# Mutating a nanobody against a Sphingomonas BLUF protein

The target is a BLUF domain-containing protein from an unclassified Sphingomonas.

Target sequence: MIRSIFYVSVSTLVLPVEESRVHDIVDWSRRWNADVGVTGALMFTEKHFAQVIEGPLPAIAELMGKIRRDPRHTRIDVILDRSIRHRQFAGWTMAYSGPEDFIEAQLAPLAPDRPAADRAAAAHALIAVMQDLSGLGTV

Starting nanobody, numbered sequentially rather than by an antibody scheme: EVQLVESGGGLVQPGGSLRLSCAASGGTFSRLVLGWFRQAPGKEREFVAAISVRSRVIAYADSVKGRFTISADNSKNTAYLQMNSLKPEDTAVYYCAKIGLFRRDDWGQGTLVTVSS

All structures and binding outcomes here are computed predictions, and none has been measured in an experiment.

## Round 1: Gly100Val

Gly100, in the binder's CDR3, forms a backbone-to-backbone hydrogen bond with target Ser97. Replacing it with valine is predicted to be damaging. The bond disappears and Val100 only grazes target Tyr96, although binder Phe102 gains contact with target Met94. A side chain here probably hinders the close approach of the two backbones.

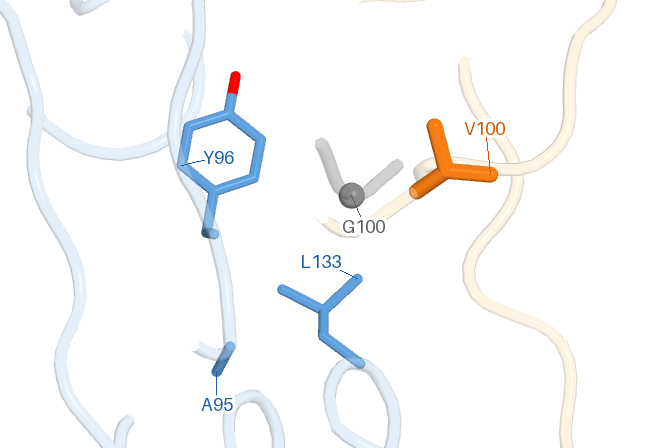
Gly100Val near target Ala95, Tyr96 and Leu133, with the old residue in gray, the new one in orange and the target's residues in blue. The close-ups each come from a single predicted structure, whose polar contacts are dashed; the text goes by what most predictions agree on, which may be fewer bonds.

## Round 2: Val57Ala

The binder's Val57, in CDR2, rests against Val129 on a target helix. Trimming it to alanine is predicted to be harmless, and the running best stays as it is. Ala57 makes no lasting contact with the target, which suggests that the valine's hydrophobic contact contributes little.

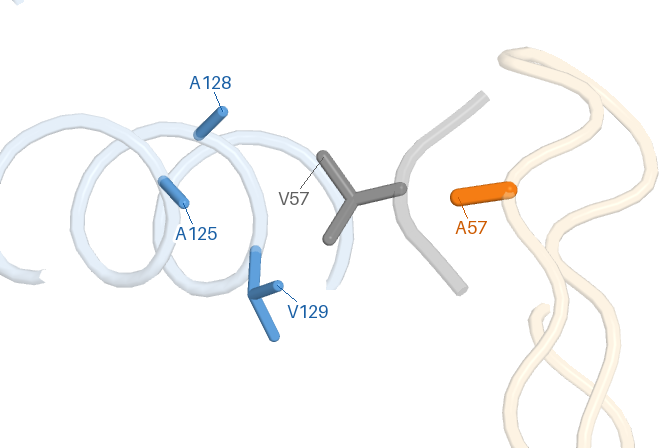
Val57Ala beside target Ala125, Ala128 and Val129.

## Round 3: Arg31Asn + Phe102Gln

In the binder's CDR1, Arg31 brushes target Asp132. In its CDR3, Phe102 lies against target Tyr96, Gly98 and Pro99 and shares a backbone hydrogen bond with Ser97. The predicted effect of the pair is negative, and the binder can no longer be placed reliably. A positive charge and an aromatic ring are removed together, so neither mutation can be singled out.

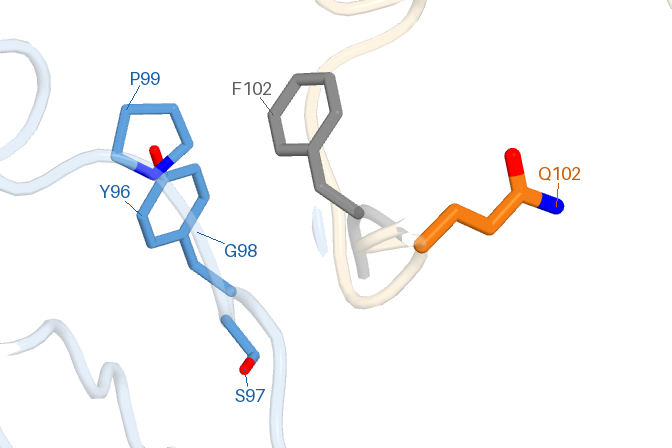
Phe102Gln, with the variant overlaid on the earlier design's pose, near target Tyr96, Ser97, Gly98 and Pro99.

## Round 4: Phe102Asn

This round changes only binder Phe102, with its contacts along the target loop from Tyr96 to Pro99. Asparagine is predicted to be tolerated but is not carried forward. Asn102 has no stable partner, and binder Val33 loses touch with target Asp132. However, binder Arg54 gains hydrogen bonds to target Gln131 and the backbone of Ala128, which may offset those losses.

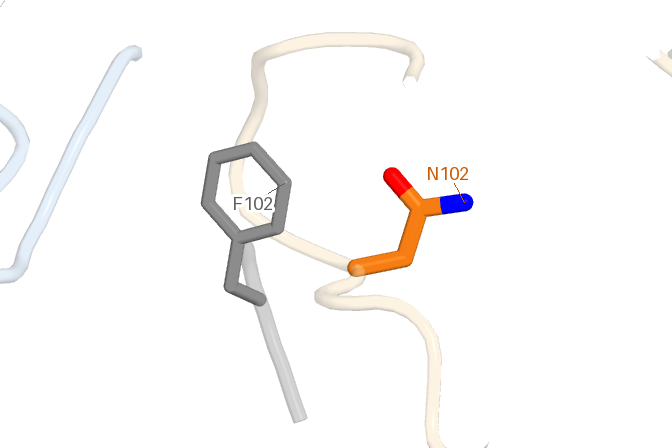
Phe102Asn, with the old binder overlaid on the new pose and no target residue close enough to draw.

## Round 5: Arg54Lys

In the running best, Arg54 of CDR2 makes only glancing contact with target Asp132 and Val139. Lysine is predicted to be severely damaging, leaving no dependable pose. The arginine's faint contacts do not explain so large an effect. Since the charge is preserved, its longer reach or its ability to donate several hydrogen bonds may be what matters.

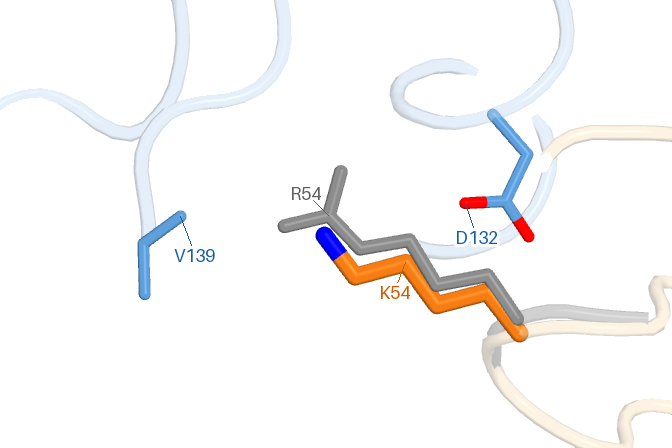
Arg54Lys near target Asp132 and Val139.

## Round 6: Gly100Ala

Binder Gly100, the backbone partner of target Ser97, now receives a single methyl group. This is predicted to be harmful. Like valine, alanine loses the hydrogen bond and just skims target Tyr96, while binder Leu101 picks up target Ala95. Even a small side chain seems to disturb the pairing, perhaps because it needs a backbone shape that glycine adopts most easily.

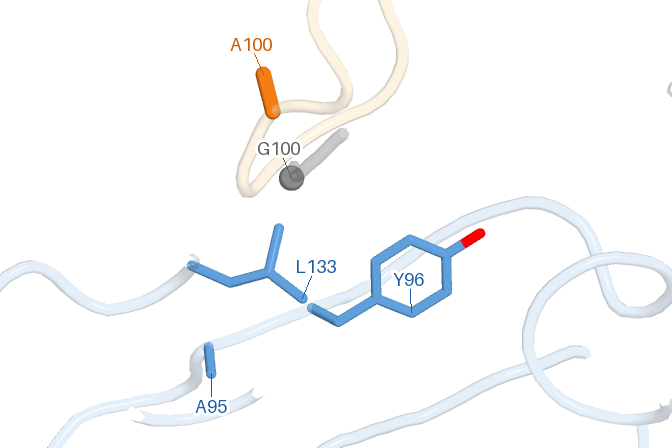
Gly100Ala near target Ala95, Tyr96 and Leu133.

## Round 7: Arg31Lys

The binder's Arg31, in light contact with target Asp132, is exchanged for another positive residue. The mutation is predicted to be advantageous and enters the running best. Lys31 touches Asp132 just as lightly, so the contacts offer no explanation for the gain.

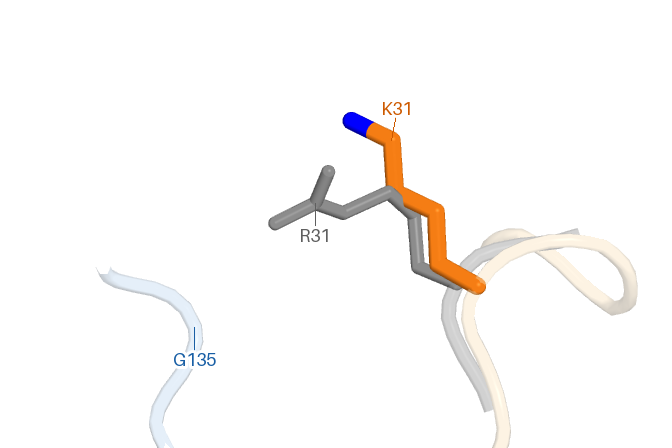
Arg31Lys near target Gly135.

## Round 8: Ser55Phe

Ser55, in the binder's CDR2, hydrogen-bonds to target Asp132. With phenylalanine in its place, the predicted effect is strongly negative, and no convincing pose emerges. The likely reason is that a bulky ring, unable to replace the hydroxyl's bond, sits poorly beside a charged carboxylate.

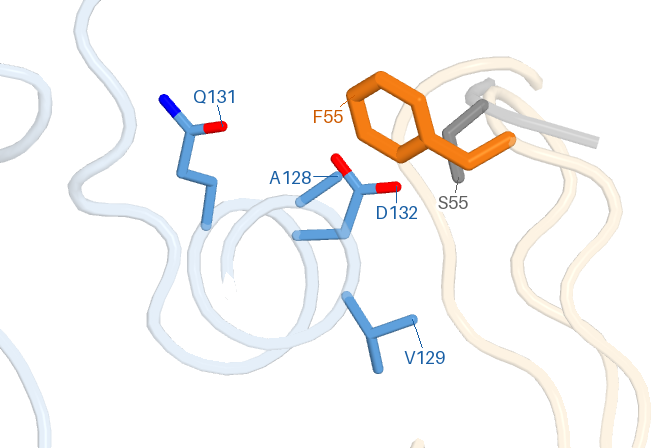
Ser55Phe beside target Ala128, Val129, Gln131 and Asp132.

## Round 9: Leu101Tyr

Leu101, in the binder's CDR3, nestles against target Met94, on a strand, and Tyr96, in the following loop. Tyrosine is predicted to be very harmful. The binder's placement becomes uncertain, possibly because a long, rigid ring cannot fit where the branched leucine does.

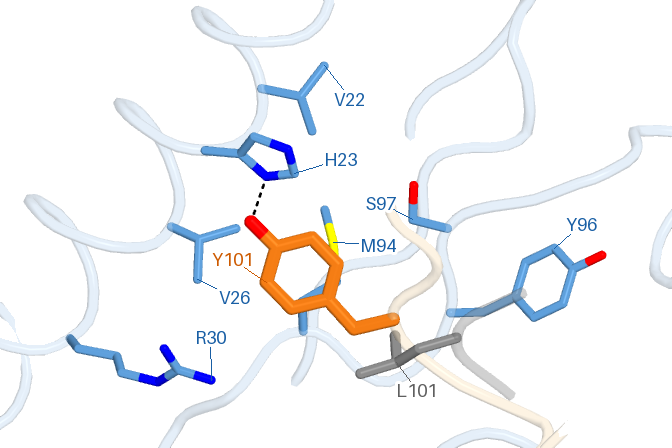
Leu101Tyr with target Val22, His23, Val26, Arg30, Met94, Tyr96 and Ser97.

## Round 10: Leu101Phe

The same binder leucine, against target Met94 and Tyr96, now becomes a ring without a hydroxyl. Phenylalanine is also predicted to be severely damaging, again with no reliable pose. Taken together, the two aromatic variants point to ring size or shape, rather than polarity, as the difficulty.

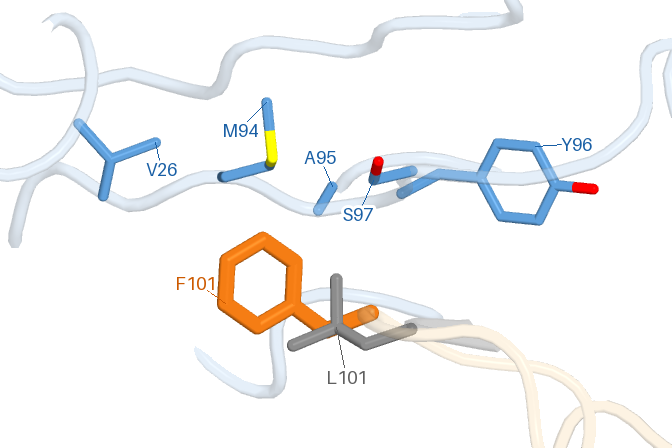
Leu101Phe with target Val26, Met94, Ala95, Tyr96 and Ser97.

## Round 11: Ala50Trp

The binder's small Ala50, in CDR2, touches the ring of target Phe102. Tryptophan here is predicted to be harmful. Trp50 hydrogen-bonds to the backbone of target Phe102 and reaches Ile103, Gln106 and Val129.

The binder's framework shifts its contacts as well. Its Phe37 trades target Pro99 for Phe102, and its Phe47 loses a backbone hydrogen bond to target Asp101. Binder Glu46 moves away from the like charge of Asp101, but on balance the large indole seems to disrupt more than it adds.

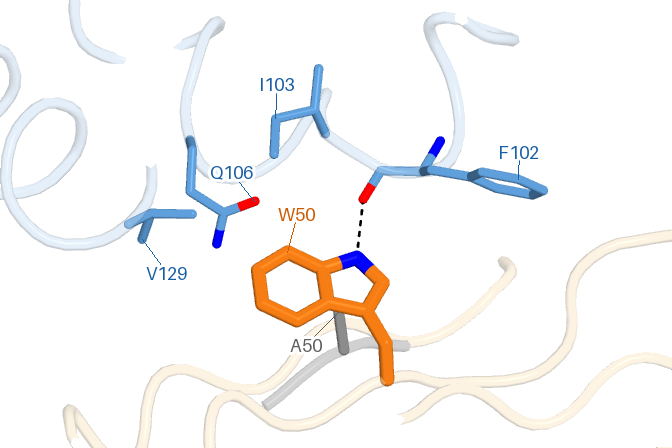
Ala50Trp against target Phe102, Ile103, Gln106 and Val129.

## Round 12: Ser55Pro

Binder Ser55, hydrogen-bonded to target Asp132, is replaced by proline. The predicted effect is strongly negative, and the complex cannot be modelled with confidence. Proline lacks both a hydroxyl and a backbone NH, and it restricts the loop's shape. As with phenylalanine, losing the serine's bond to Asp132 is a plausible cause.

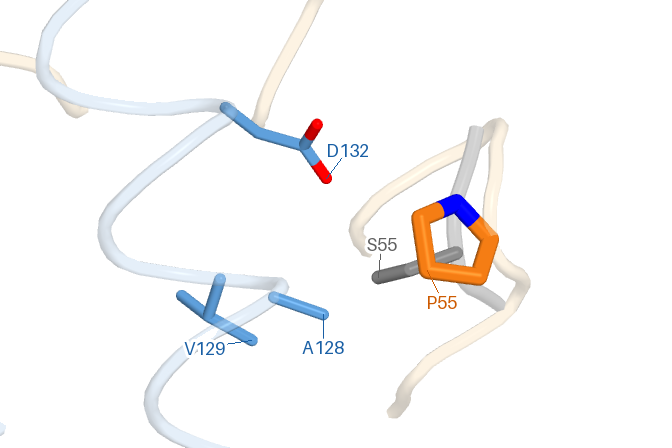
Ser55Pro, with the variant overlaid on the earlier design's pose, near target Ala128, Val129 and Asp132.

## Round 13: Ser52His + Val57Leu

Both positions lie in the binder's CDR2. Ser52 hydrogen-bonds to target Asp132, and Val57 now contacts target Ala125 and Val129. The pair is predicted to be highly advantageous, and both mutations join the running best.

The pose shifts. His52 keeps a hydrogen bond to Asp132 while lying against it, Ala128 and Val129, and Leu57 spans target Phe102, Gln106 and Ala125. Binder Lys31 settles against Asp132, Val33 moves from Asp132 to target Phe102, and Arg54 bonds to the backbone of Ala128. In the framework, Phe37 leaves target Pro99 and Glu46 draws away from target Asp101.

The larger side chains probably cover the helical surface more fully without giving up the polar link. Neither is tested alone, so the credit belongs to the pair.

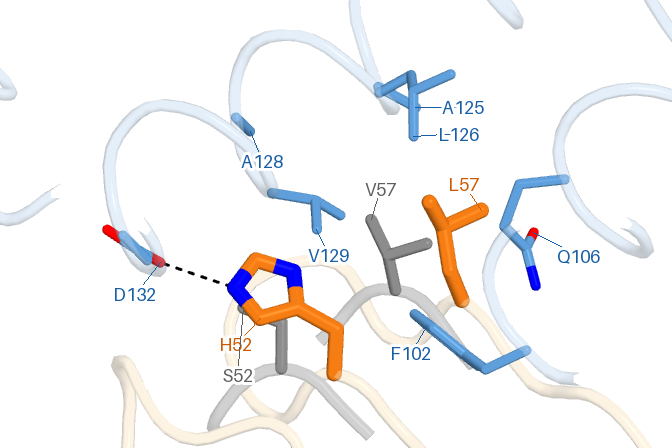
Ser52His + Val57Leu with target Phe102, Gln106, Ala125, Leu126, Ala128, Val129 and Asp132.

## Round 14: Phe102Gly

In the shifted pose, binder Phe102 leans on target Met94. Removing its side chain is predicted to be helpful, and this variant becomes the running best. Gly102 has no persistent target contact and binder Ile99 loses target Tyr96, but binder Arg104 forms a salt bridge with target Glu100. A more flexible CDR3 may allow these opposite charges to meet.

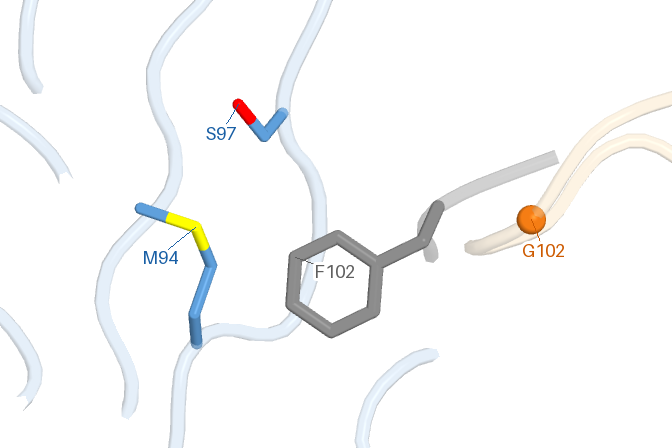
Phe102Gly near target Met94 and Ser97.

## Round 15: Ile99Leu

Ile99, in the binder's CDR3, now lies against target Glu100. Its isomer leucine is predicted to be tolerated, leaving the running best unchanged. Leu99 only brushes target Tyr96, Phe102 and Leu133.

Binder Gly100 and Gly102 gain backbone hydrogen bonds with target Ser97, and binder Phe37 returns to target Pro99. In exchange, the Arg104 salt bridge is lost, as are binder His52's contact with target Ala128 and binder Arg54's bond to target Gln131. These gains and losses appear to cancel.

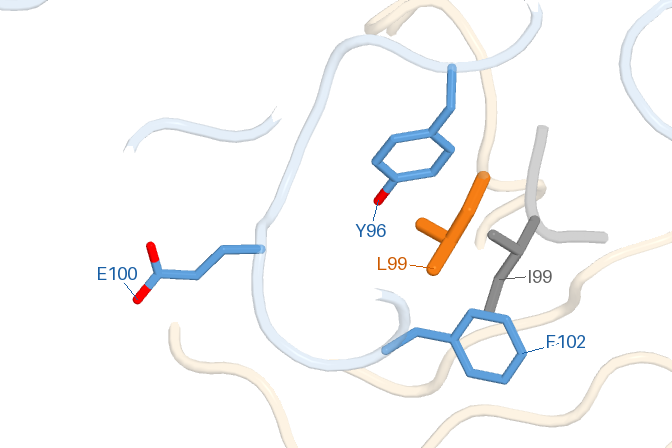
Ile99Leu near target Tyr96, Glu100 and Phe102.

## The resulting design

The best design overall comes from round 14 and carries Arg31Lys + Ser52His + Val57Leu + Phe102Gly. Its interface is modelled with confidence, and it is predicted to bind far better than the starting nanobody.

Final sequence: EVQLVESGGGLVQPGGSLRLSCAASGGTFSKLVLGWFRQAPGKEREFVAAIHVRSRLIAYADSVKGRFTISADNSKNTAYLQMNSLKPEDTAVYYCAKIGLGRRDDWGQGTLVTVSS

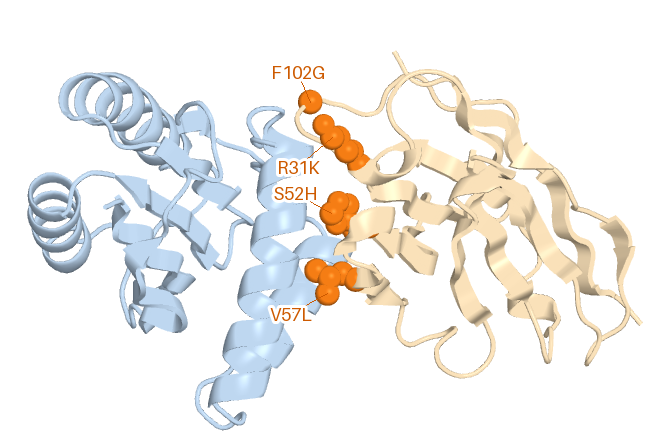
The whole final complex, with the target in pale blue, the binder in pale orange and the side chains that differ from the start as orange spheres.

## What this target wants from a binder

The predictions favor polar partners around target Asp132. Binder His52 hydrogen-bonds to it, Lys31 rests against it, and Arg54 forms a salt bridge with it while also bonding to target Gln131 and the Ala128 backbone. They favor keeping arginine rather than lysine at binder position 54, and serine rather than phenylalanine or proline at 55.

They also favor closely fitted cover for target Phe102 and the neighboring helical surface. Binder Val33, Ala50, His52, Leu57 and Ala59 surround the ring, with Phe47 against target Asp101 and the Ile58 backbone bonded to target Gln106. Histidine at 52 and leucine at 57 are favored as a pair, whereas tryptophan at 50 is disfavored despite its extra contacts.

In the binder's CDR3, the predictions favor leucine at 101, against target Tyr96, and glycine at 102, with Arg104 reaching target Glu100. Position 99 accepts isoleucine or leucine. Judging from tests in the earlier pose, the changes to avoid in this loop are aromatic rings at 101 and even a small side chain at 100.